# Tuning a minibinder against uridine kinase

The target is uridine kinase: MRYDFHMNDARTAPVIIGIAGGSGSGKTTVVRRLTASLGDAKVSVLEHDRYYRDRSDLRLEERAALNYDHPDSLETDLLVQHVKTLRSGEPIQAPQYDFARHNRLDTFDTVQPRTAIIVEGILIFADAPLRALMDVKVFVDADDDTRFIRRLQRDITERGRTVQSVIDQYLGSVKPMHLEFVEPSKRYADIIVPRGGHNDVAIEMLLTLARGLVARG

The starting binder is: MSKENKKEFKEAKKKAKKLMKIKDENYQEFKDSYEDPEEKEFAKRQVDRVMDMFYDLFGKDDD

Here is the predicted structure of the unmutated complex.
């Protein structure tokens, strides 16, 4: 990489905002509010759960039984590289993932560099190289029962799951991994948004900070 | 900085000044929103952290 080639560019680095929180915490709502406040044209969003490793080597039943809540399930080093590439002013090819079939697609989304890059995911603060790229770190918190109910509703309505399979997965991997990796990562947050995004003051502080950072350049 | 960015930055600075003036109310609202004692301790640190970030970004009122 020709690092010194860009030192004479007057362009300022984009603002990188991490939005973390457990499954069902309300991260998507916070991302949507942040994007609306900054303006769609100024924001690129990278979703960590698009970076699940390709497991086309396994049958569907085997893929469905994998532990998707362990950090090893995610190609996080690729996400790190993509954030660095966007920061340097170049587009990336983001992977696409089929959650119903538990498999990476053969297609990609081209993501353009923008003045704000939002990185969203349950495990984004658990990875030190990824965490180190973020200018603002936000953890969206919610009660365990609320998160489970939201996850259950989503998986049944959008991902073709049965109630029993959601319960089995939650007790077998989602909850243990949340306790081991997700909940401890909250310590890295600059801002904690409690009750699934229902703290208006926390949200207003986030939006004000983000707008100022983006406007400064 | 572009003319649009200068206007946007000034508006964000004005909002930050309002949030800074009601710091004690913001902290109490954060504290009331948490039930866990450990989370209440984080609420105080969060307000202080965000105020430091506002100060670093926008500077003092007498800029």
């Amino acid at each position: 990489m020709r690092y010194d080639f860009h030192m004479n560019d007057a362009r300022t680095a984009p603002v990188i905002i991490g939005i973390a929180g457990g499954s069902g915490s309300g991260k998507t709502t916070v991302v949507r509010r942040l994007t609306a406040s900054l303006g769609d044209a100024k924001v690129s969003v990278l979703e960590h759960d698009r970076y699940y490793r390709d497991r086309s080597d396994l049958r569907l039943e085997e893929r469905a039984a994998l532990n998707y809540d362990h950090p090893d399930s995610l190609e996080t080093d690729l996400l790190v590289q993509h954030v660095k590439t966007l920061r340097s002013g170049e587009p990336i090819q983001a992977p696409q993932y089929d959650f119903a079939r538990h498999n990476r697609l053969d297609t990609f989304d081209t993501v353009q560099p923008r003045t704000a890059i939002i990185v969203e995911g349950i495990l984004i603060f658990a990875d030190a190289p990824l965490r180190a790229l973020m200018d603002v770190k936000v953890f969206v918190d919610a009660d365990d029962d609320t998160r489970f109910i939201r996850r259950l509703q989503r998986d049944i309505t959008e991902r073709g799951r049965t109630v029993q399979s959601v319960i089995d997965q939650y007790l077998g991997s989602v909850k243990p991994m949340h306790l081991e990796f997700v909940e401890p990562s909250k310590r890295y947050a600059d801002i904690i948004v409690p009750r699934g995004g229902h703290n208006d003051v926390a949200i207003e502080m986030l939006l004000t900070l983000a707008r100022g950072l983006v406007a400064r350049g | 900085m572009s003319k649009e960015n200068k206007k946007e930055f000034k508006e964000a600075k004005k909002k930050a000044k309002k949030l800074m003036k009601i710091k004690d109310e913001n902290y109490q609202e954060f504290k009331d929103s948490y039930e866990d004692p450990e989370e209440k301790e984080f609420a105080k640190r969060q307000v202080d952290r965000v105020m430091d970030m506002f100060y670093d970004l926008f500077g003092k009122d007498d800029d």

All structures and binding effects described here come from computer predictions rather than measurements.

## Round 1: A16R and F30W

Both swaps sit in the binder's first helix, where A16 grazes target T208 and F30 rests on target V201 and A202. The modelled interaction gets much weaker, so the starting sequence remains the working design. The variant has no reliable placement, and neither swap can be singled out.

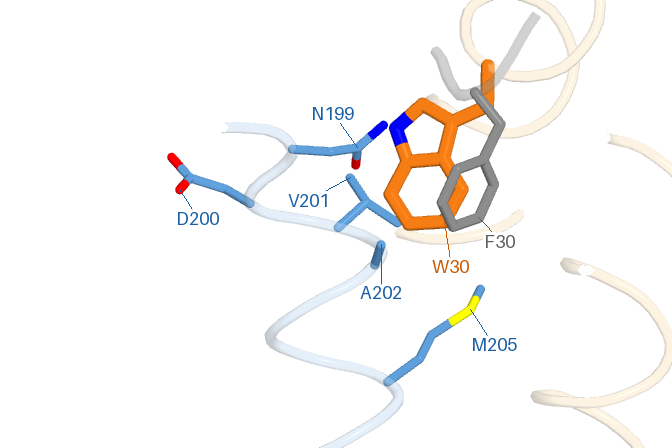
F30W overlaid on the earlier pose near target V201, A202 and M205, with the old side chain gray, the new one orange and target residues blue. The close-ups each come from a single predicted structure, whose polar contacts are dashed; the discussion ignores those that don't recur across predictions.

## Round 2: N26I and R49D

In the first helix, N26 lies against target V201 and M205. In the second, R49 forms a salt bridge with target D190.

The pair makes the modelled interaction much stronger, and both swaps enter the working design. I26 touches the same two residues, while D49 makes no lasting contact. Isoleucine probably suits that greasy patch better than polar asparagine, though its effect is not isolated. The gain comes despite other losses, including binder E8's salt bridge to target R211.

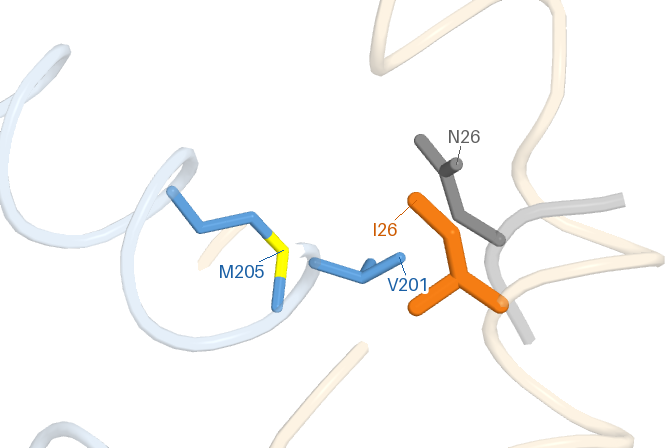
N26I beside target V201 and M205.

## Round 3: Q46R and V50D

Along the second helix, Q46 leans on target I192, and V50 on target I191 and M205. The modelled interaction weakens sharply, leaving no trustworthy pose, and both swaps are dropped. Burying aspartate's charge among hydrophobic residues is a plausible cost, but the arginine may contribute.

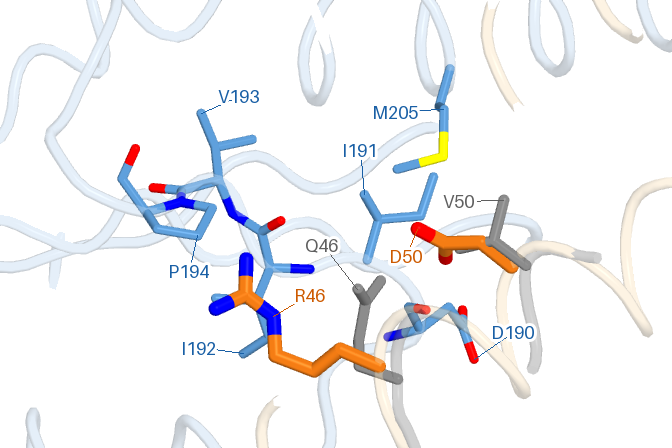
Q46R and V50D overlaid on the earlier pose near target I191, I192 and M205.

## Round 4: Q46K

This time Q46, which touches target I192, changes alone. The result is a much weaker modelled interaction, so glutamine stays. Lysine seems unsuited to this version of the binder, but without a dependable pose, contacts cannot say why.

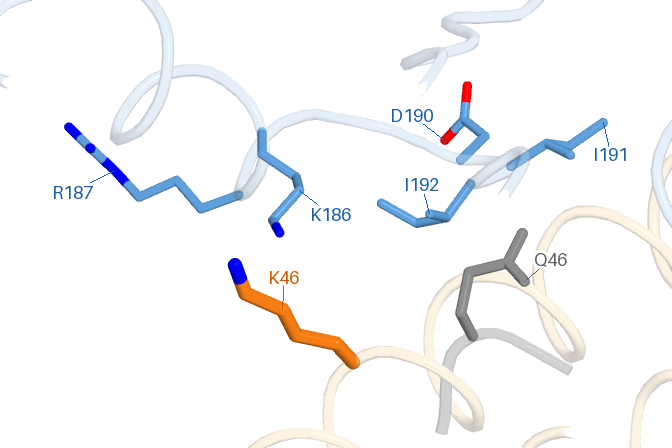
Q46K overlaid on the earlier pose near target K186, R187 and I192.

## Round 5: F30D and V50I

In the working design, F30 covers target P194, A202 and M205, while V50 meets target I191 and M205. The modelled interaction becomes far weaker, and neither swap is kept. The placement is uncertain, but trading a ring for a charge on a nonpolar surface looks costlier than slightly enlarging valine.

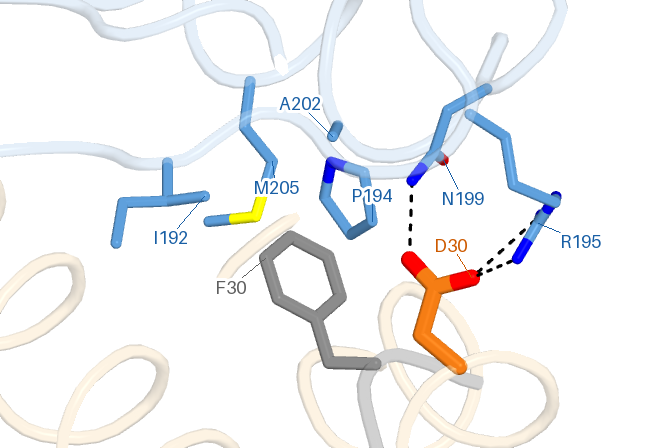
F30D near target P194, A202 and M205.

## Round 6: L19I and Q46R

L19, in the first helix, contacts target E204 and M205, and Q46 sits against target I192. Together the swaps greatly weaken the modelled interaction and are discarded. No convincing pose emerges. Q46R is shared with round 3, which makes it a suspect without clearing L19I.

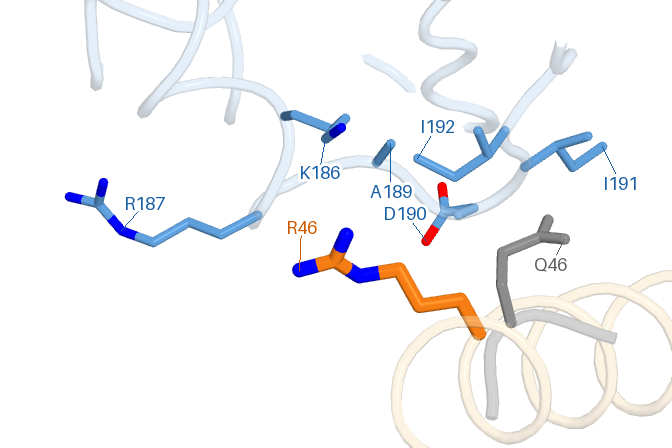
Q46R overlaid on the earlier pose near target R187, D190 and I192.

## Round 7: F9Y and F42D

Early in the first helix, F9 spans target G212, A215 and R216. F42, in the second, rests on target I192.

The modelled interaction comes out much weaker, and both phenylalanines stay. Y9 retains only target R216, and D42 has no stable partner. Lost nonpolar packing at either site could account for the drop.

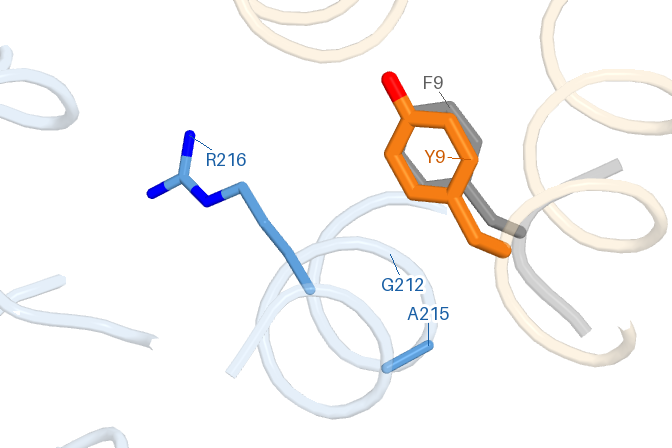
F9Y beside target G212, A215 and R216.

## Round 8: Q46I and M53L

These second-helix positions face adjoining surfaces: Q46 touches target I192, and M53 reaches target D190, I191 and L209. A far weaker modelled interaction rules the pair out. Both replacements are hydrophobic, so greasiness alone seems insufficient, but there is no reliable structure to show which is responsible.

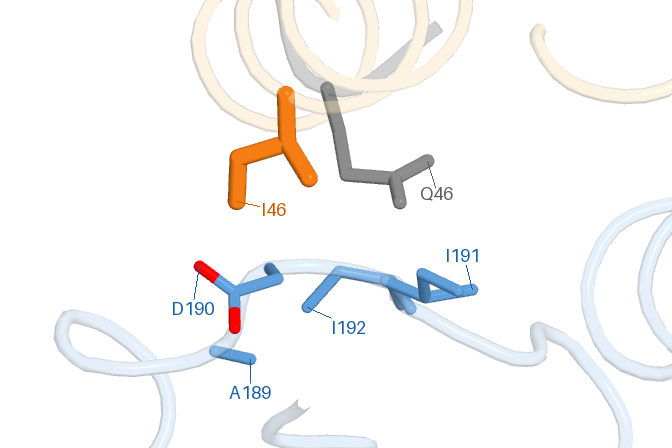
Q46I overlaid on the earlier pose near target D190, I191 and I192.

## Round 9: A12Q and E29W

On the first helix, A12 nestles against target R211 and E29 hydrogen-bonds to target N199. The modelled interaction gets much weaker, and the working design is unchanged. The variant cannot be placed with confidence, so the cause stays open.

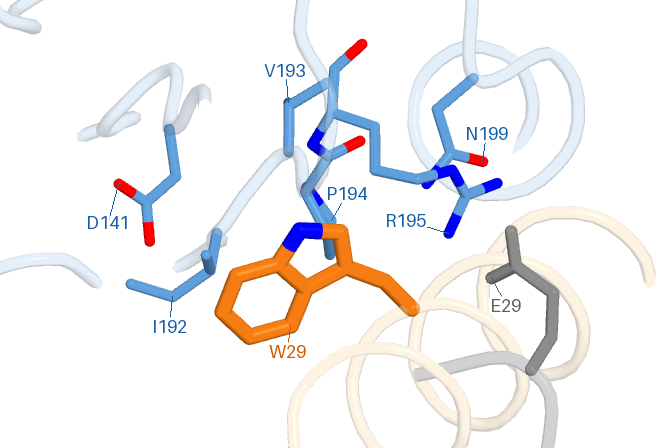
E29W overlaid on the earlier pose near target R195 and N199.

## Round 10: Y34M

From the loop between the helices, Y34 hydrogen-bonds to target D141 and lies against target P194. This single swap leaves the modelled interaction far weaker, so tyrosine stays. M34 holds neither contact, probably because it lacks both the hydroxyl for aspartate and the flat ring for proline.

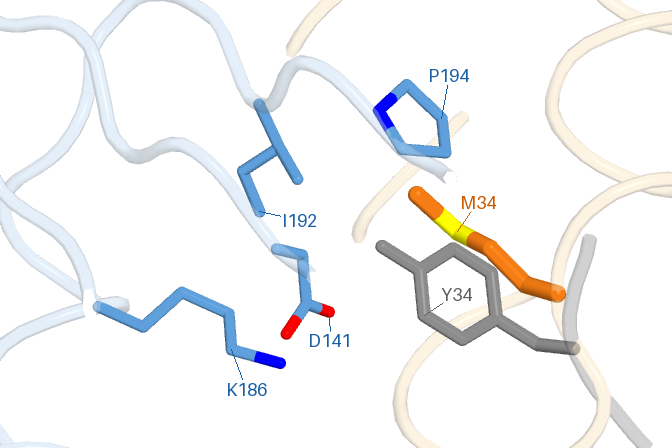
Y34M near target D141 and P194.

## Round 11: F30Y

This swap adds a hydroxyl to the ring covering target P194, A202 and M205. The modelled interaction gets stronger, and Y30 joins the working design. It keeps those contacts and adds a hydrogen bond to the backbone of target I192. That bond likely explains the gain: a strand's exposed backbone offers polar partners even where its side chains are hydrophobic.

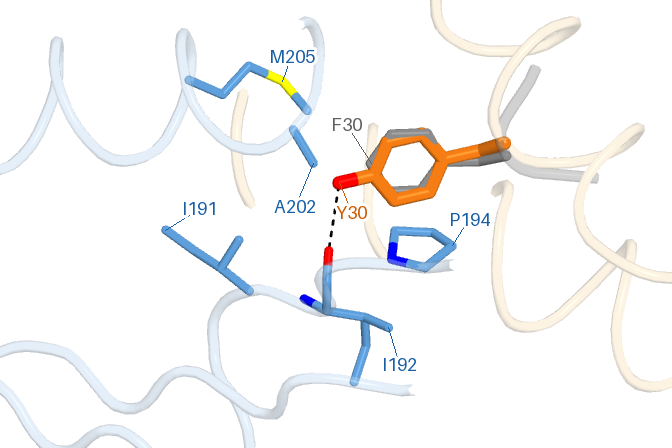
F30Y beside target I192, P194, A202 and M205.

## Round 12: E29R and Y30V

Binder E29 now forms a salt bridge with target R195, next to Y30's ring contacts and backbone bond. With both replaced, the modelled interaction is weaker, and the swaps are set aside. R29 touches target V201 but loses the bridge, while V30 makes no consistent contact. Valine is probably too short, and the charge reversal may also hurt.

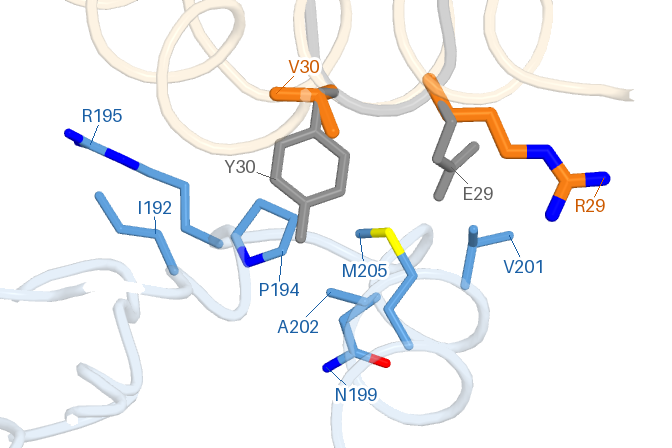
Y30V and E29R near target I192, P194, R195 and V201.

## Round 13: L19N and V50M

Binder L19 stretches across target E204, M205 and T208, while V50 meets target I191 and M205. The modelled interaction weakens, so neither swap carries forward. N19 keeps only target M205, whereas M50 retains both partners. That points tentatively to the lost leucine packing.

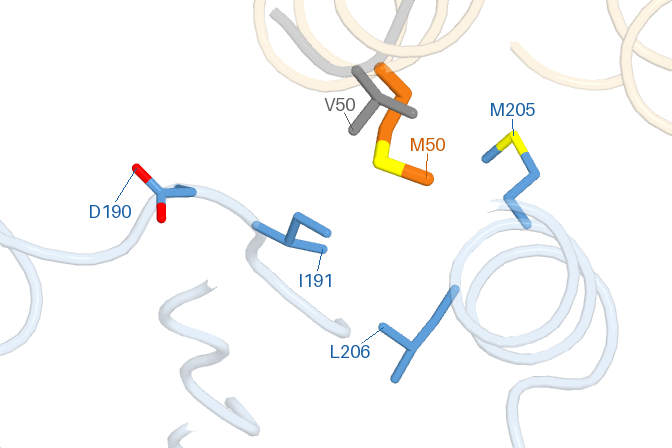
V50M beside target I191 and M205.

## Round 14: Q46K and D49R

Binder Q46 rests on target I192, and D49 only brushes target D190. The modelled interaction grows stronger, and the working design takes both swaps.

K46 still touches target I192 and adds hydrogen bonds to the backbone of target R187 and A189. R49, the starting residue, restores the salt bridge to target D190. Lysine did badly in round 4, so its value seems to depend on its surroundings, which now include binder R49 and Y30. Neither swap earns sole credit.

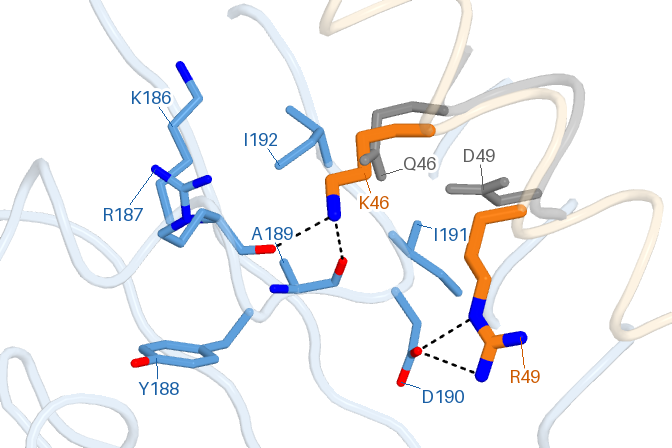
Q46K and D49R near target R187, A189, D190 and I192.

## Round 15: A12S and I26Y

Binder A12 touches target R211, and I26 sits on target V201 and M205. These swaps weaken the modelled interaction greatly and are not kept. Tyrosine may be too bulky for isoleucine's spot, though with no credible pose, serine cannot be excluded.

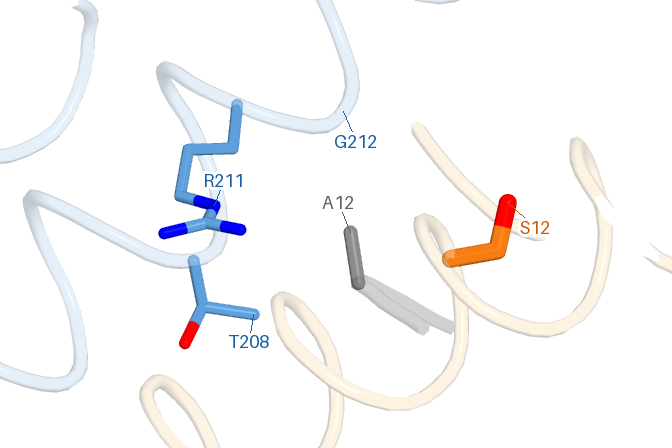
A12S overlaid on the earlier pose near target T208, R211 and G212.

## Round 16: A12Y and Y30W

Two binder residues grow: A12, beside target R211, and Y30, which bonds to target I192's backbone and covers P194, A202 and M205. The modelled interaction holds about steady, and the working design stays as it is.

Y12 adds contact with target T208 and a hydrogen bond to target R211. W30 preserves the backbone bond, presumably through its ring NH, and reaches target V201. The contacts do not explain the lack of a net gain, but tryptophan's tolerance here casts suspicion on A16R in round 1.

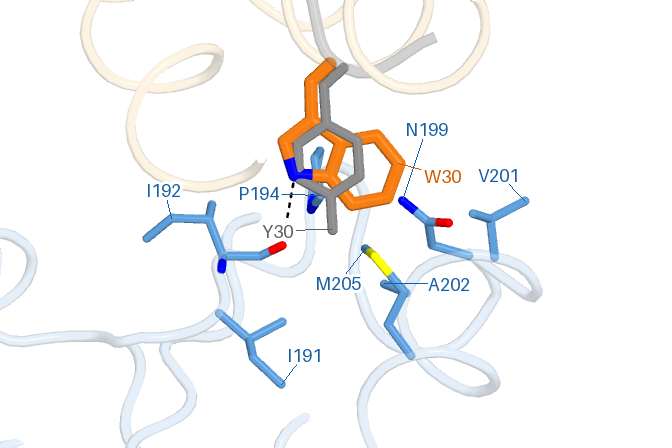
Y30W beside target I192, P194, V201, A202 and M205.

## Round 17: F54W

F54, in the second helix, fits against target M205, T208 and L209. With tryptophan, the modelled interaction is much weaker, so phenylalanine remains. No reliable pose results, perhaps because the larger ring crowds the target helix.

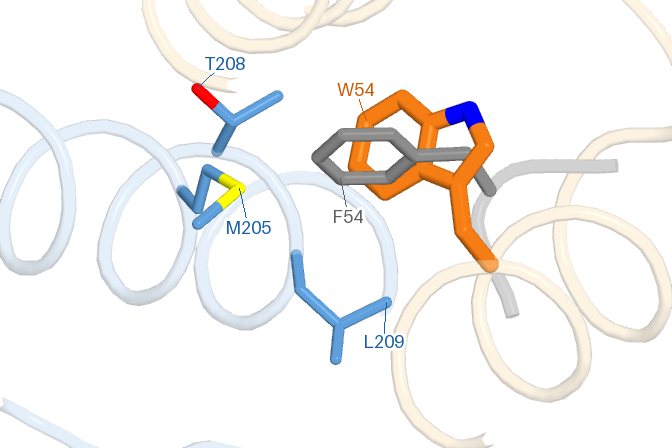
F54W overlaid on the earlier pose near target M205, T208 and L209.

## What this target wants from a binder

The best design overall comes from round 14. It differs from the start by N26I, F30Y and Q46K, and its modelled interaction is much stronger.

Its sequence is: MSKENKKEFKEAKKKAKKLMKIKDEIYQEYKDSYEDPEEKEFAKRKVDRVMDMFYDLFGKDDD

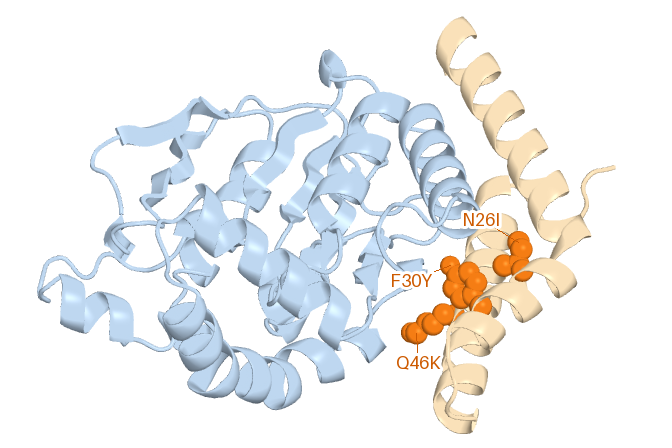
The whole final complex, with the target pale blue, the binder pale orange and side chains that differ from the start as orange spheres.

The predictions favor a hydrophobic core around target M205, supplied by binder L19, I26, Y30, V50 and F54. At position 30, they prefer an aromatic ring that can also donate a hydrogen bond to target I192's backbone. At position 54, they prefer phenylalanine to the larger tryptophan.

Around that core, they favor binder Y34 against target D141 and P194, and binder K46 together with R49 to engage the target's R187 and A189 backbone and D190's charge. Binder F9, F42 and M53 extend the packing, though the evidence for them comes only from paired swaps.

The predictions argue against acidic residues at binder positions 30 and 50, against giving up the rings at 30 and 34, and against changing position 46 without considering its neighbors.